A leucine in a loop, followed by a phenylalanine and a proline, marked one side of the site on the target, a HypC/HybG/HupF family hydrogenase formation chaperone from an Acidimicrobiaceae bacterium. The binder was a helical minibinder of 93 residues. All complexes were computer models, and the binding outcomes were predicted from them rather than measured.

Target sequence: MCVSVLAKVLEVDGPVAWVDIAGQRRGYNALLFPEVTLGDRVLVHAGMVIQILDDNEAEEVEAAIKELQDIDKTWGQIDPVLESE

Starting binder sequence: HEELREAVREMKKELDKEIAEVDMDPDLRQRLRIMGDYYFDLSMRRFDEIDAEADGLSEDEVDRRFEATFNFYYDVWDALMHVVRRQKAKAAQ

From the binder's second helix, R31 hydrogen-bonded to the backbone of target L31 and L32 and lay against target L32 and P34. Binder L32 and M35 also met target L32, with M35 reaching target M48. From the third helix, A79 contacted target H45 and M48, H82 and V83 shared target I50, and V83 touched target F33. H82 hydrogen-bonded to target Q51, while R86 lay along Q51 and formed a salt bridge with target E57. Each candidate was built from the best design so far, called the reference, and compared with it.

The first candidate, with Y to K at position 39 and H to M at position 82, was predicted to enhance affinity. Y39 had grazed target N29 and M48, whereas K39 made no lasting contact. M82 gave up the histidine's hydrogen bond to target Q51 but kept I50 and added H45. A flexible, nonpolar side chain may have suited this strand surface, although neither substitution was tested alone. This candidate became the reference.

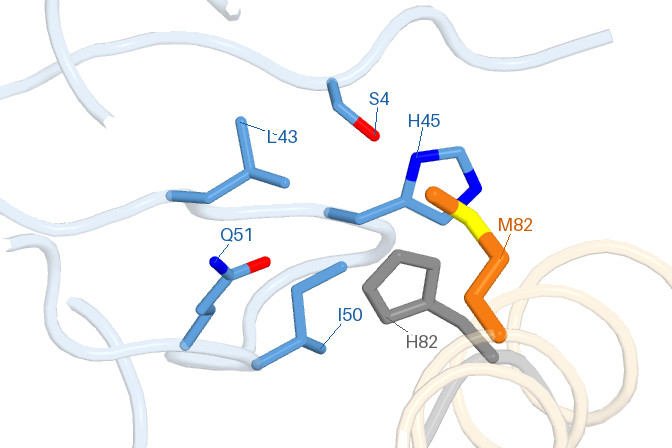
H to M at binder position 82 near target H45, I50 and Q51, with the old side chain gray, the new one orange and target residues blue. Each close-up shows one of several predicted models, with close polar atoms joined by dashes; only those that persist from model to model count as bonds in the text.

Predicted affinity following G to L at position 36 and M to H at position 82 turned out far lower. Position 36 lay off the interface with either residue. The restored histidine regained its bond to target Q51 but lost H45, and binder D75 left target C2. This was consistent with a preference for methionine, though L36 might also have disturbed the binder's fold.

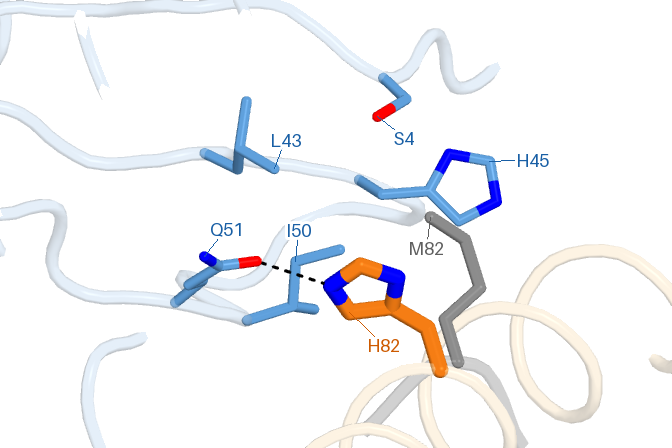
M to H at binder position 82, with target H45, I50 and Q51.

When the binder acquired R to W at position 31 and L to V at position 32, the modelled complex was less stable. The binder adopted a different pose. In place of the arginine's hold on the target L32 loop, W31 hydrogen-bonded to target S4 and lay among L43, V61, A64, I65 and L68, while V32 lost contact with target L32. The new hydrophobic contacts apparently did not compensate for the original arrangement.

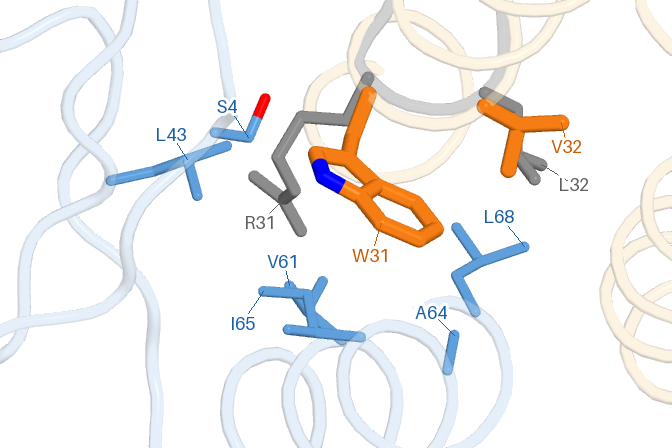
R to W at binder position 31 and L to V at position 32, with the old binder superimposed, near target S4, L43, V61 and I65.

Binding was next assessed for I to V at position 19 with Q to L at position 87, and the candidate was predicted to bind less strongly. Neither position engaged the target before or after. Binder R86 exchanged its salt bridge with target E57 for a hydrogen bond to Q51, which may have mattered, but the contacts did not explain that shift.

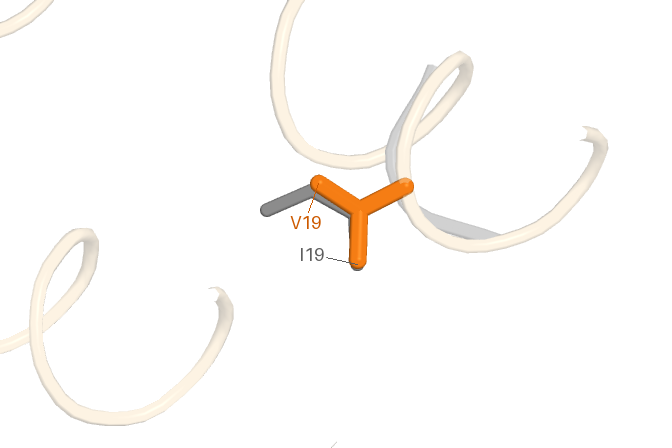
I to V at binder position 19, with no target residue close enough to be drawn.

R to V at position 31 with Y to G at position 74 was predicted to reduce affinity sharply. No reliable pose emerged. Valine could not supply the arginine's side-chain hydrogen bond to the backbone of target L32. Y74 had made no regular target contact, but a glycine there may have weakened the third helix.

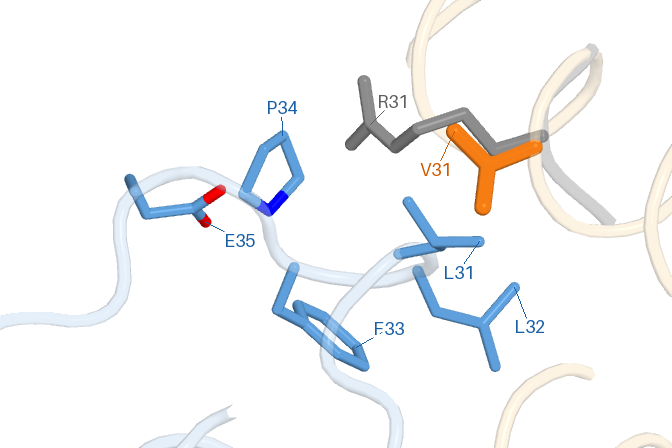
R to V at binder position 31, overlaid on the reference pose beside target L31, L32, F33 and P34.

Following V to L at position 83 and R to Y at position 86, computed affinity was lower. L83 retained the valine's contacts with target F33 and I50. Y86 still lay along target Q51, but offered E57 a neutral hydrogen bond in place of a salt bridge. The loss of charge pairing was the more evident explanation.

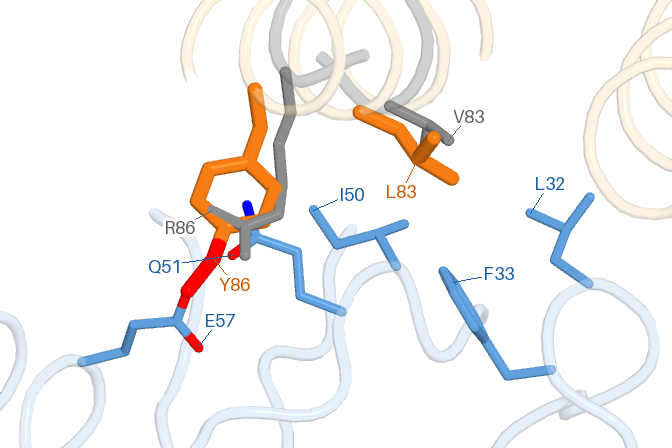
V to L at binder position 83 and R to Y at position 86, with target F33, I50, Q51 and E57.

With Y to K at position 74, A to L at position 79 and R to H at position 86, the complex was expected to be much less stable. The binder could not be placed with confidence. Leucine may have crowded target H45, which A79 had touched, and the shorter, largely neutral histidine was a poor prospect for pairing with target E57. The role of K74 was unclear.

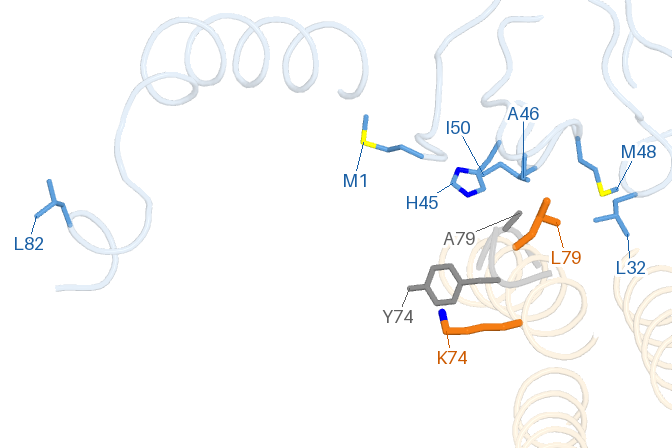
A to L at binder position 79 and Y to K at position 74, with target M1, H45, M48 and I50.

The candidate carrying L to I at position 32 and R to Q at position 86 was predicted to bind far less strongly. I32 only brushed target L32, suggesting that a side chain branched near the backbone reached it less well than leucine. Q86 hydrogen-bonded to target Q51, but the E57 salt bridge was gone. Binder D75 and L80 also lost target C2 and M48, respectively.

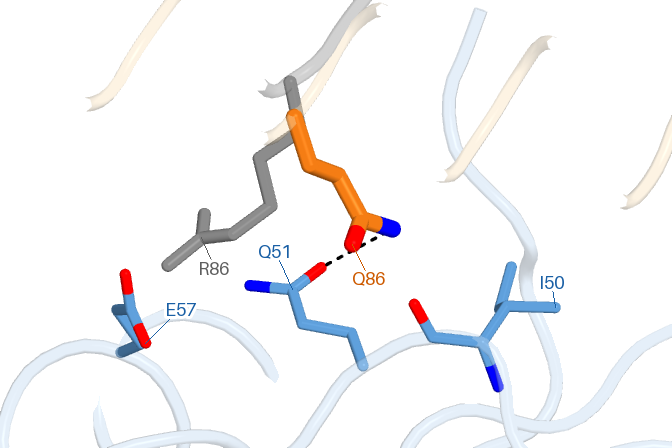
R to Q at binder position 86, with target I50, Q51 and E57.

V to Q at position 76 with L to Y at position 80 was predicted to reduce affinity. V76 had lightly touched target A46 and M48, and Q76 now hydrogen-bonded to the A46 backbone. Y80 kept the leucine's contact with target M48 and added target L32, while binder M35 lost M48. The gains did not account for the decline, though the larger side chains may have fitted less comfortably.

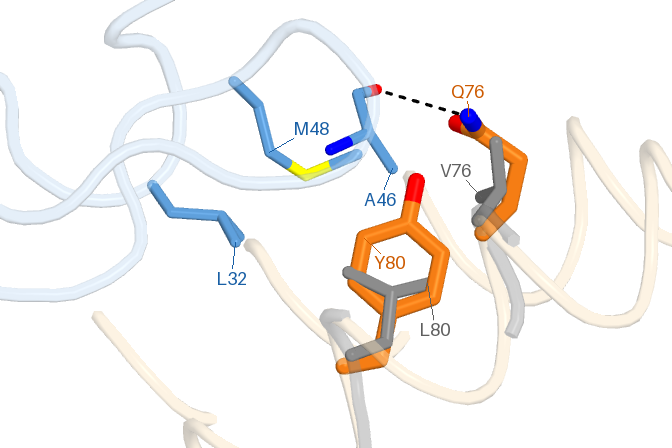
L to Y at binder position 80 and V to Q at position 76, with target L32, A46 and M48.

Modelled affinity after R to F at position 31 and A to H at position 79 came out far lower. The binding mode was left uncertain. Phenylalanine had no side-chain donor for the backbone of target L32, and histidine put a ring where only a methyl group had faced target H45. Either could have been responsible.

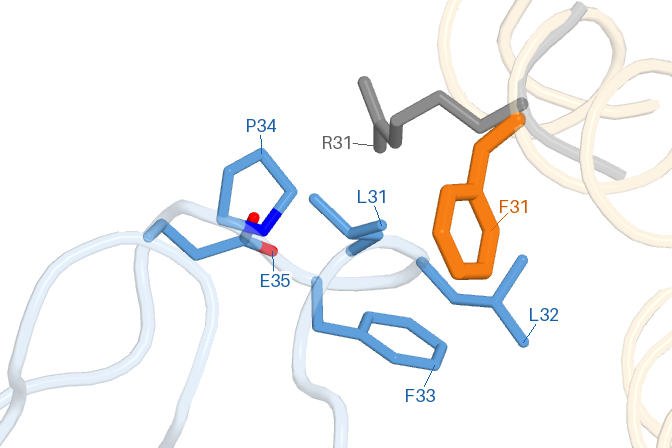
R to F at binder position 31, overlaid on the reference pose beside target L32, F33 and P34.

Once the binder took R to Y at position 31 and A to N at position 79, the predicted complex was much less stable. Again there was no dependable pose. Tyrosine could donate a hydrogen bond, but its rigid ring may not have reproduced the arginine's approach to the target L32 backbone. Asparagine added polar bulk opposite target H45.

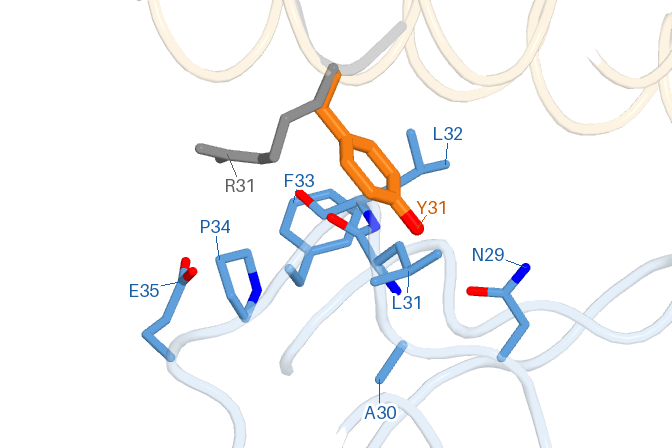
R to Y at binder position 31, overlaid on the reference pose beside target N29, L31, L32 and P34.

Assessed with A to R at position 79 and R to N at position 86, the binder was predicted to bind far less strongly. The model did not settle on a trustworthy arrangement. An arginine facing target H45 was presumably hard to accommodate, and asparagine lacked the reach and charge with which R86 had engaged target E57.

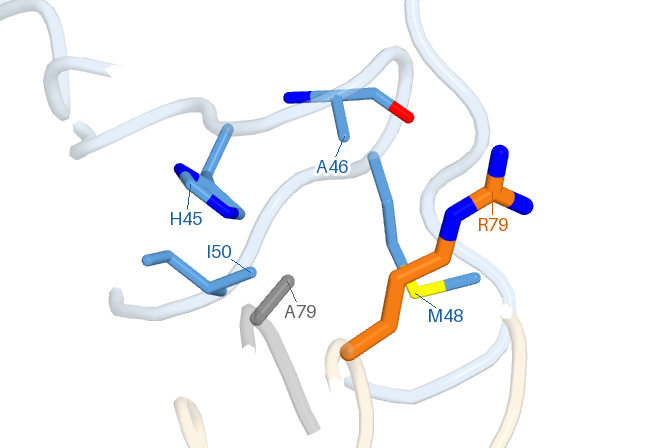
A to R at binder position 79, with target H45, A46, M48 and I50.

L to A at position 28 with A to I at position 79 was predicted to reduce affinity greatly. No credible pose was obtained, although both arginines remained. Alanine shortened a side chain that had rested on target F33, while isoleucine added bulk beside target H45. Every enlargement at position 79 had fared poorly, suggesting limited room, but each had come with other substitutions.

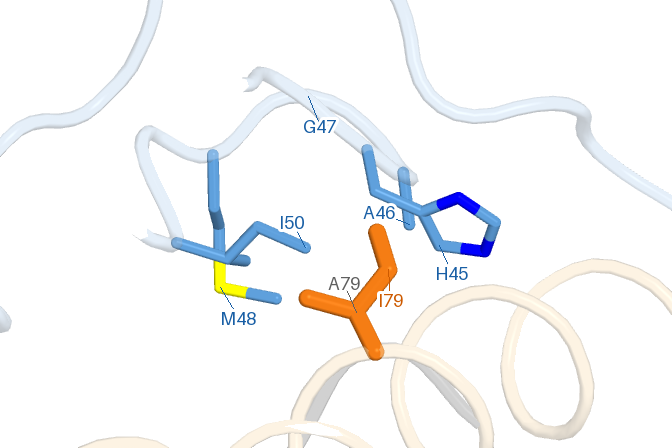
A to I at binder position 79, overlaid on the reference pose beside target H45, A46, M48 and I50.

Predicted affinity following V to M at position 76 and R to Y at position 86 was far lower. M76 lost even the valine's light contact with target A46 and M48. Y86 stayed against target Q51, this time without any bond to E57. Binder D75 and A79 separated from target C2 and H45, suggesting that the third helix sat less closely.

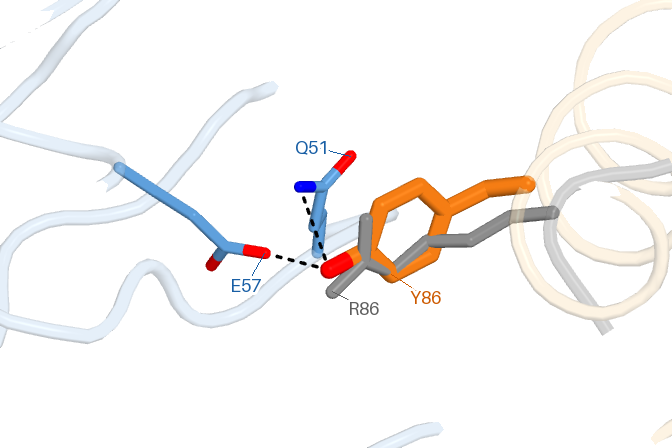
R to Y at binder position 86, with target Q51 and E57.

When the binder gained K to R at position 17 and V to S at position 76, the modelled complex was more stable. Position 17 remained off the interface. S76 grazed target A46 and M48 much as valine had, and binder K39 came into contact with M48. Since glutamine and methionine had both accompanied declines, a small residue at position 76 may have allowed closer seating, though R17 could have contributed. This candidate became the reference.

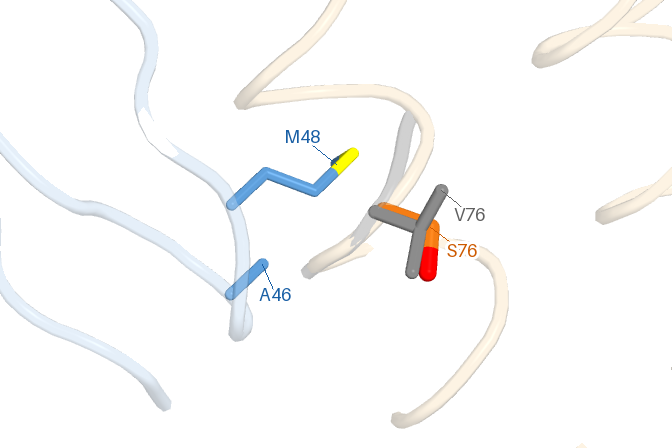
V to S at binder position 76, with target A46 and M48.

The candidate with R to K at both positions 31 and 86 was predicted to bind much less strongly. K31 still lay against target L32 and P34 but lost the backbone hydrogen bond. K86 kept target Q51 but lost the E57 salt bridge. Binder L28 and L80 also left target F33 and L32, respectively. Positive charge was thus apparently insufficient without arginine's longer reach and broad hydrogen-bonding group, at one or both positions.

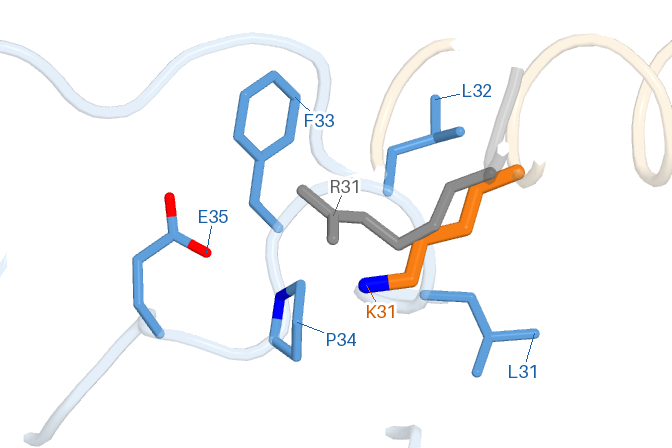
R to K at binder position 31, with target L31, L32, F33 and P34.

L to F at position 28, R to L at position 31 and L to Y at position 80 were together predicted to reduce affinity severely. The pose could not be established. Leucine at position 31 had no side-chain donor for the target backbone. The new rings may also have crowded target F33, L32 and M48, which binder L28 and L80 had covered.

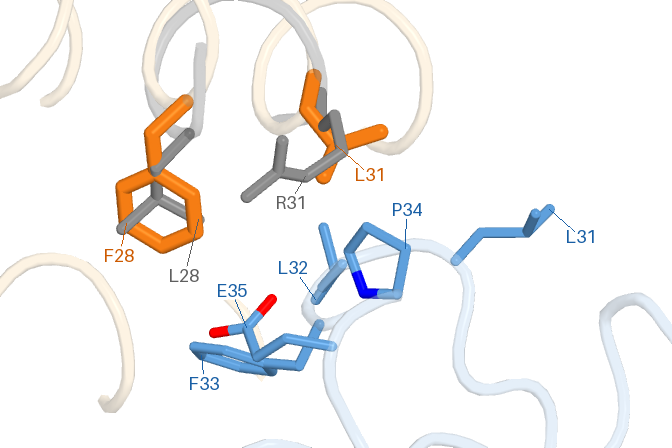
R to L at binder position 31 and L to F at position 28, overlaid on the reference pose beside target L32, F33 and P34.

Following Y to E at position 38, I to T at position 50 and A to G at position 79, computed affinity turned out higher. Binder positions 38 and 50 had no persistent target contact in either form. Where A79 had pressed against target H45, G79 only skimmed H45 and target I50. Binder D78 lost a hydrogen bond to H45, but D75 gained one to it through backbone atoms and another to the backbone of target C2. Removing the methyl group may have let the helix settle closer, although its effect was not isolated. These substitutions were kept.

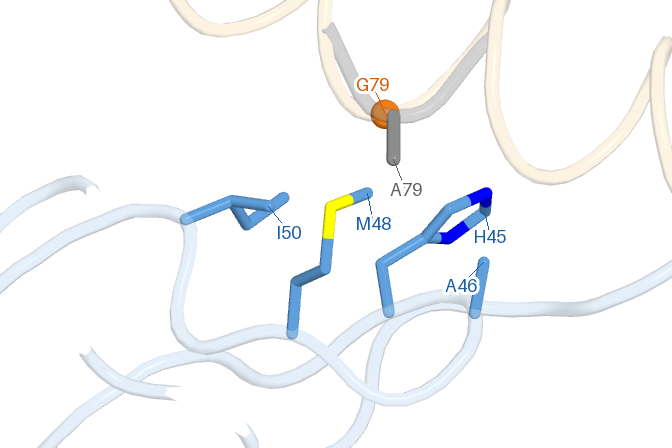
A to G at binder position 79, with target H45, A46, M48 and I50.

This candidate was the best overall, with a confidently modelled interface and a predicted affinity far above that of the start. It carried R17, E38, K39, T50, S76, G79 and M82.

Final binder sequence: HEELREAVREMKKELDREIAEVDMDPDLRQRLRIMGDEKFDLSMRRFDETDAEADGLSEDEVDRRFEATFNFYYDSWDGLMMVVRRQKAKAAQ

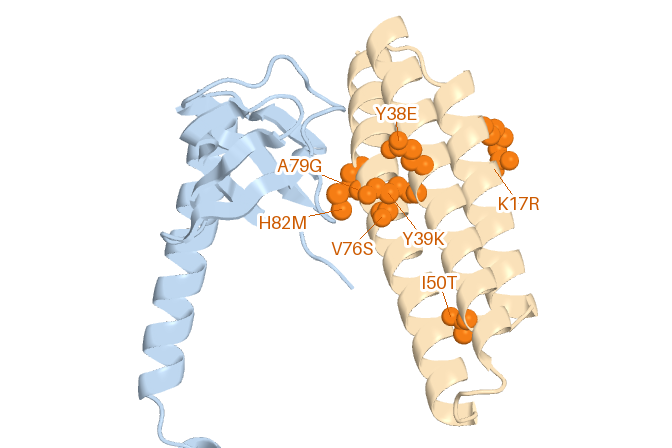
The final complex, with the target pale blue, the binder pale orange and side chains that differ from the start as orange spheres.

The predictions favored a hydrophobic core flanked by arginines. Binder R31 hydrogen-bonded to the backbone of target L31 and L32, and R86 paired with target E57. Between them, binder L32, M35 and L80 covered the patch formed by target L31, L32 and M48, with K39 at its edge, while M82 and V83 covered target I50 and F33. Binder Y74 and D75 met the target's N-terminus, where D75 hydrogen-bonded to the backbone. Opposite target H45, A46 and M48, the models favored very small residues, serine at position 76 and glycine at position 79.

With the caveat that substitutions were always tested in combination, the predictions argued against replacing either arginine, even with lysine, against adding bulk at positions 76, 79 or 80, and against valine or isoleucine in place of binder L32.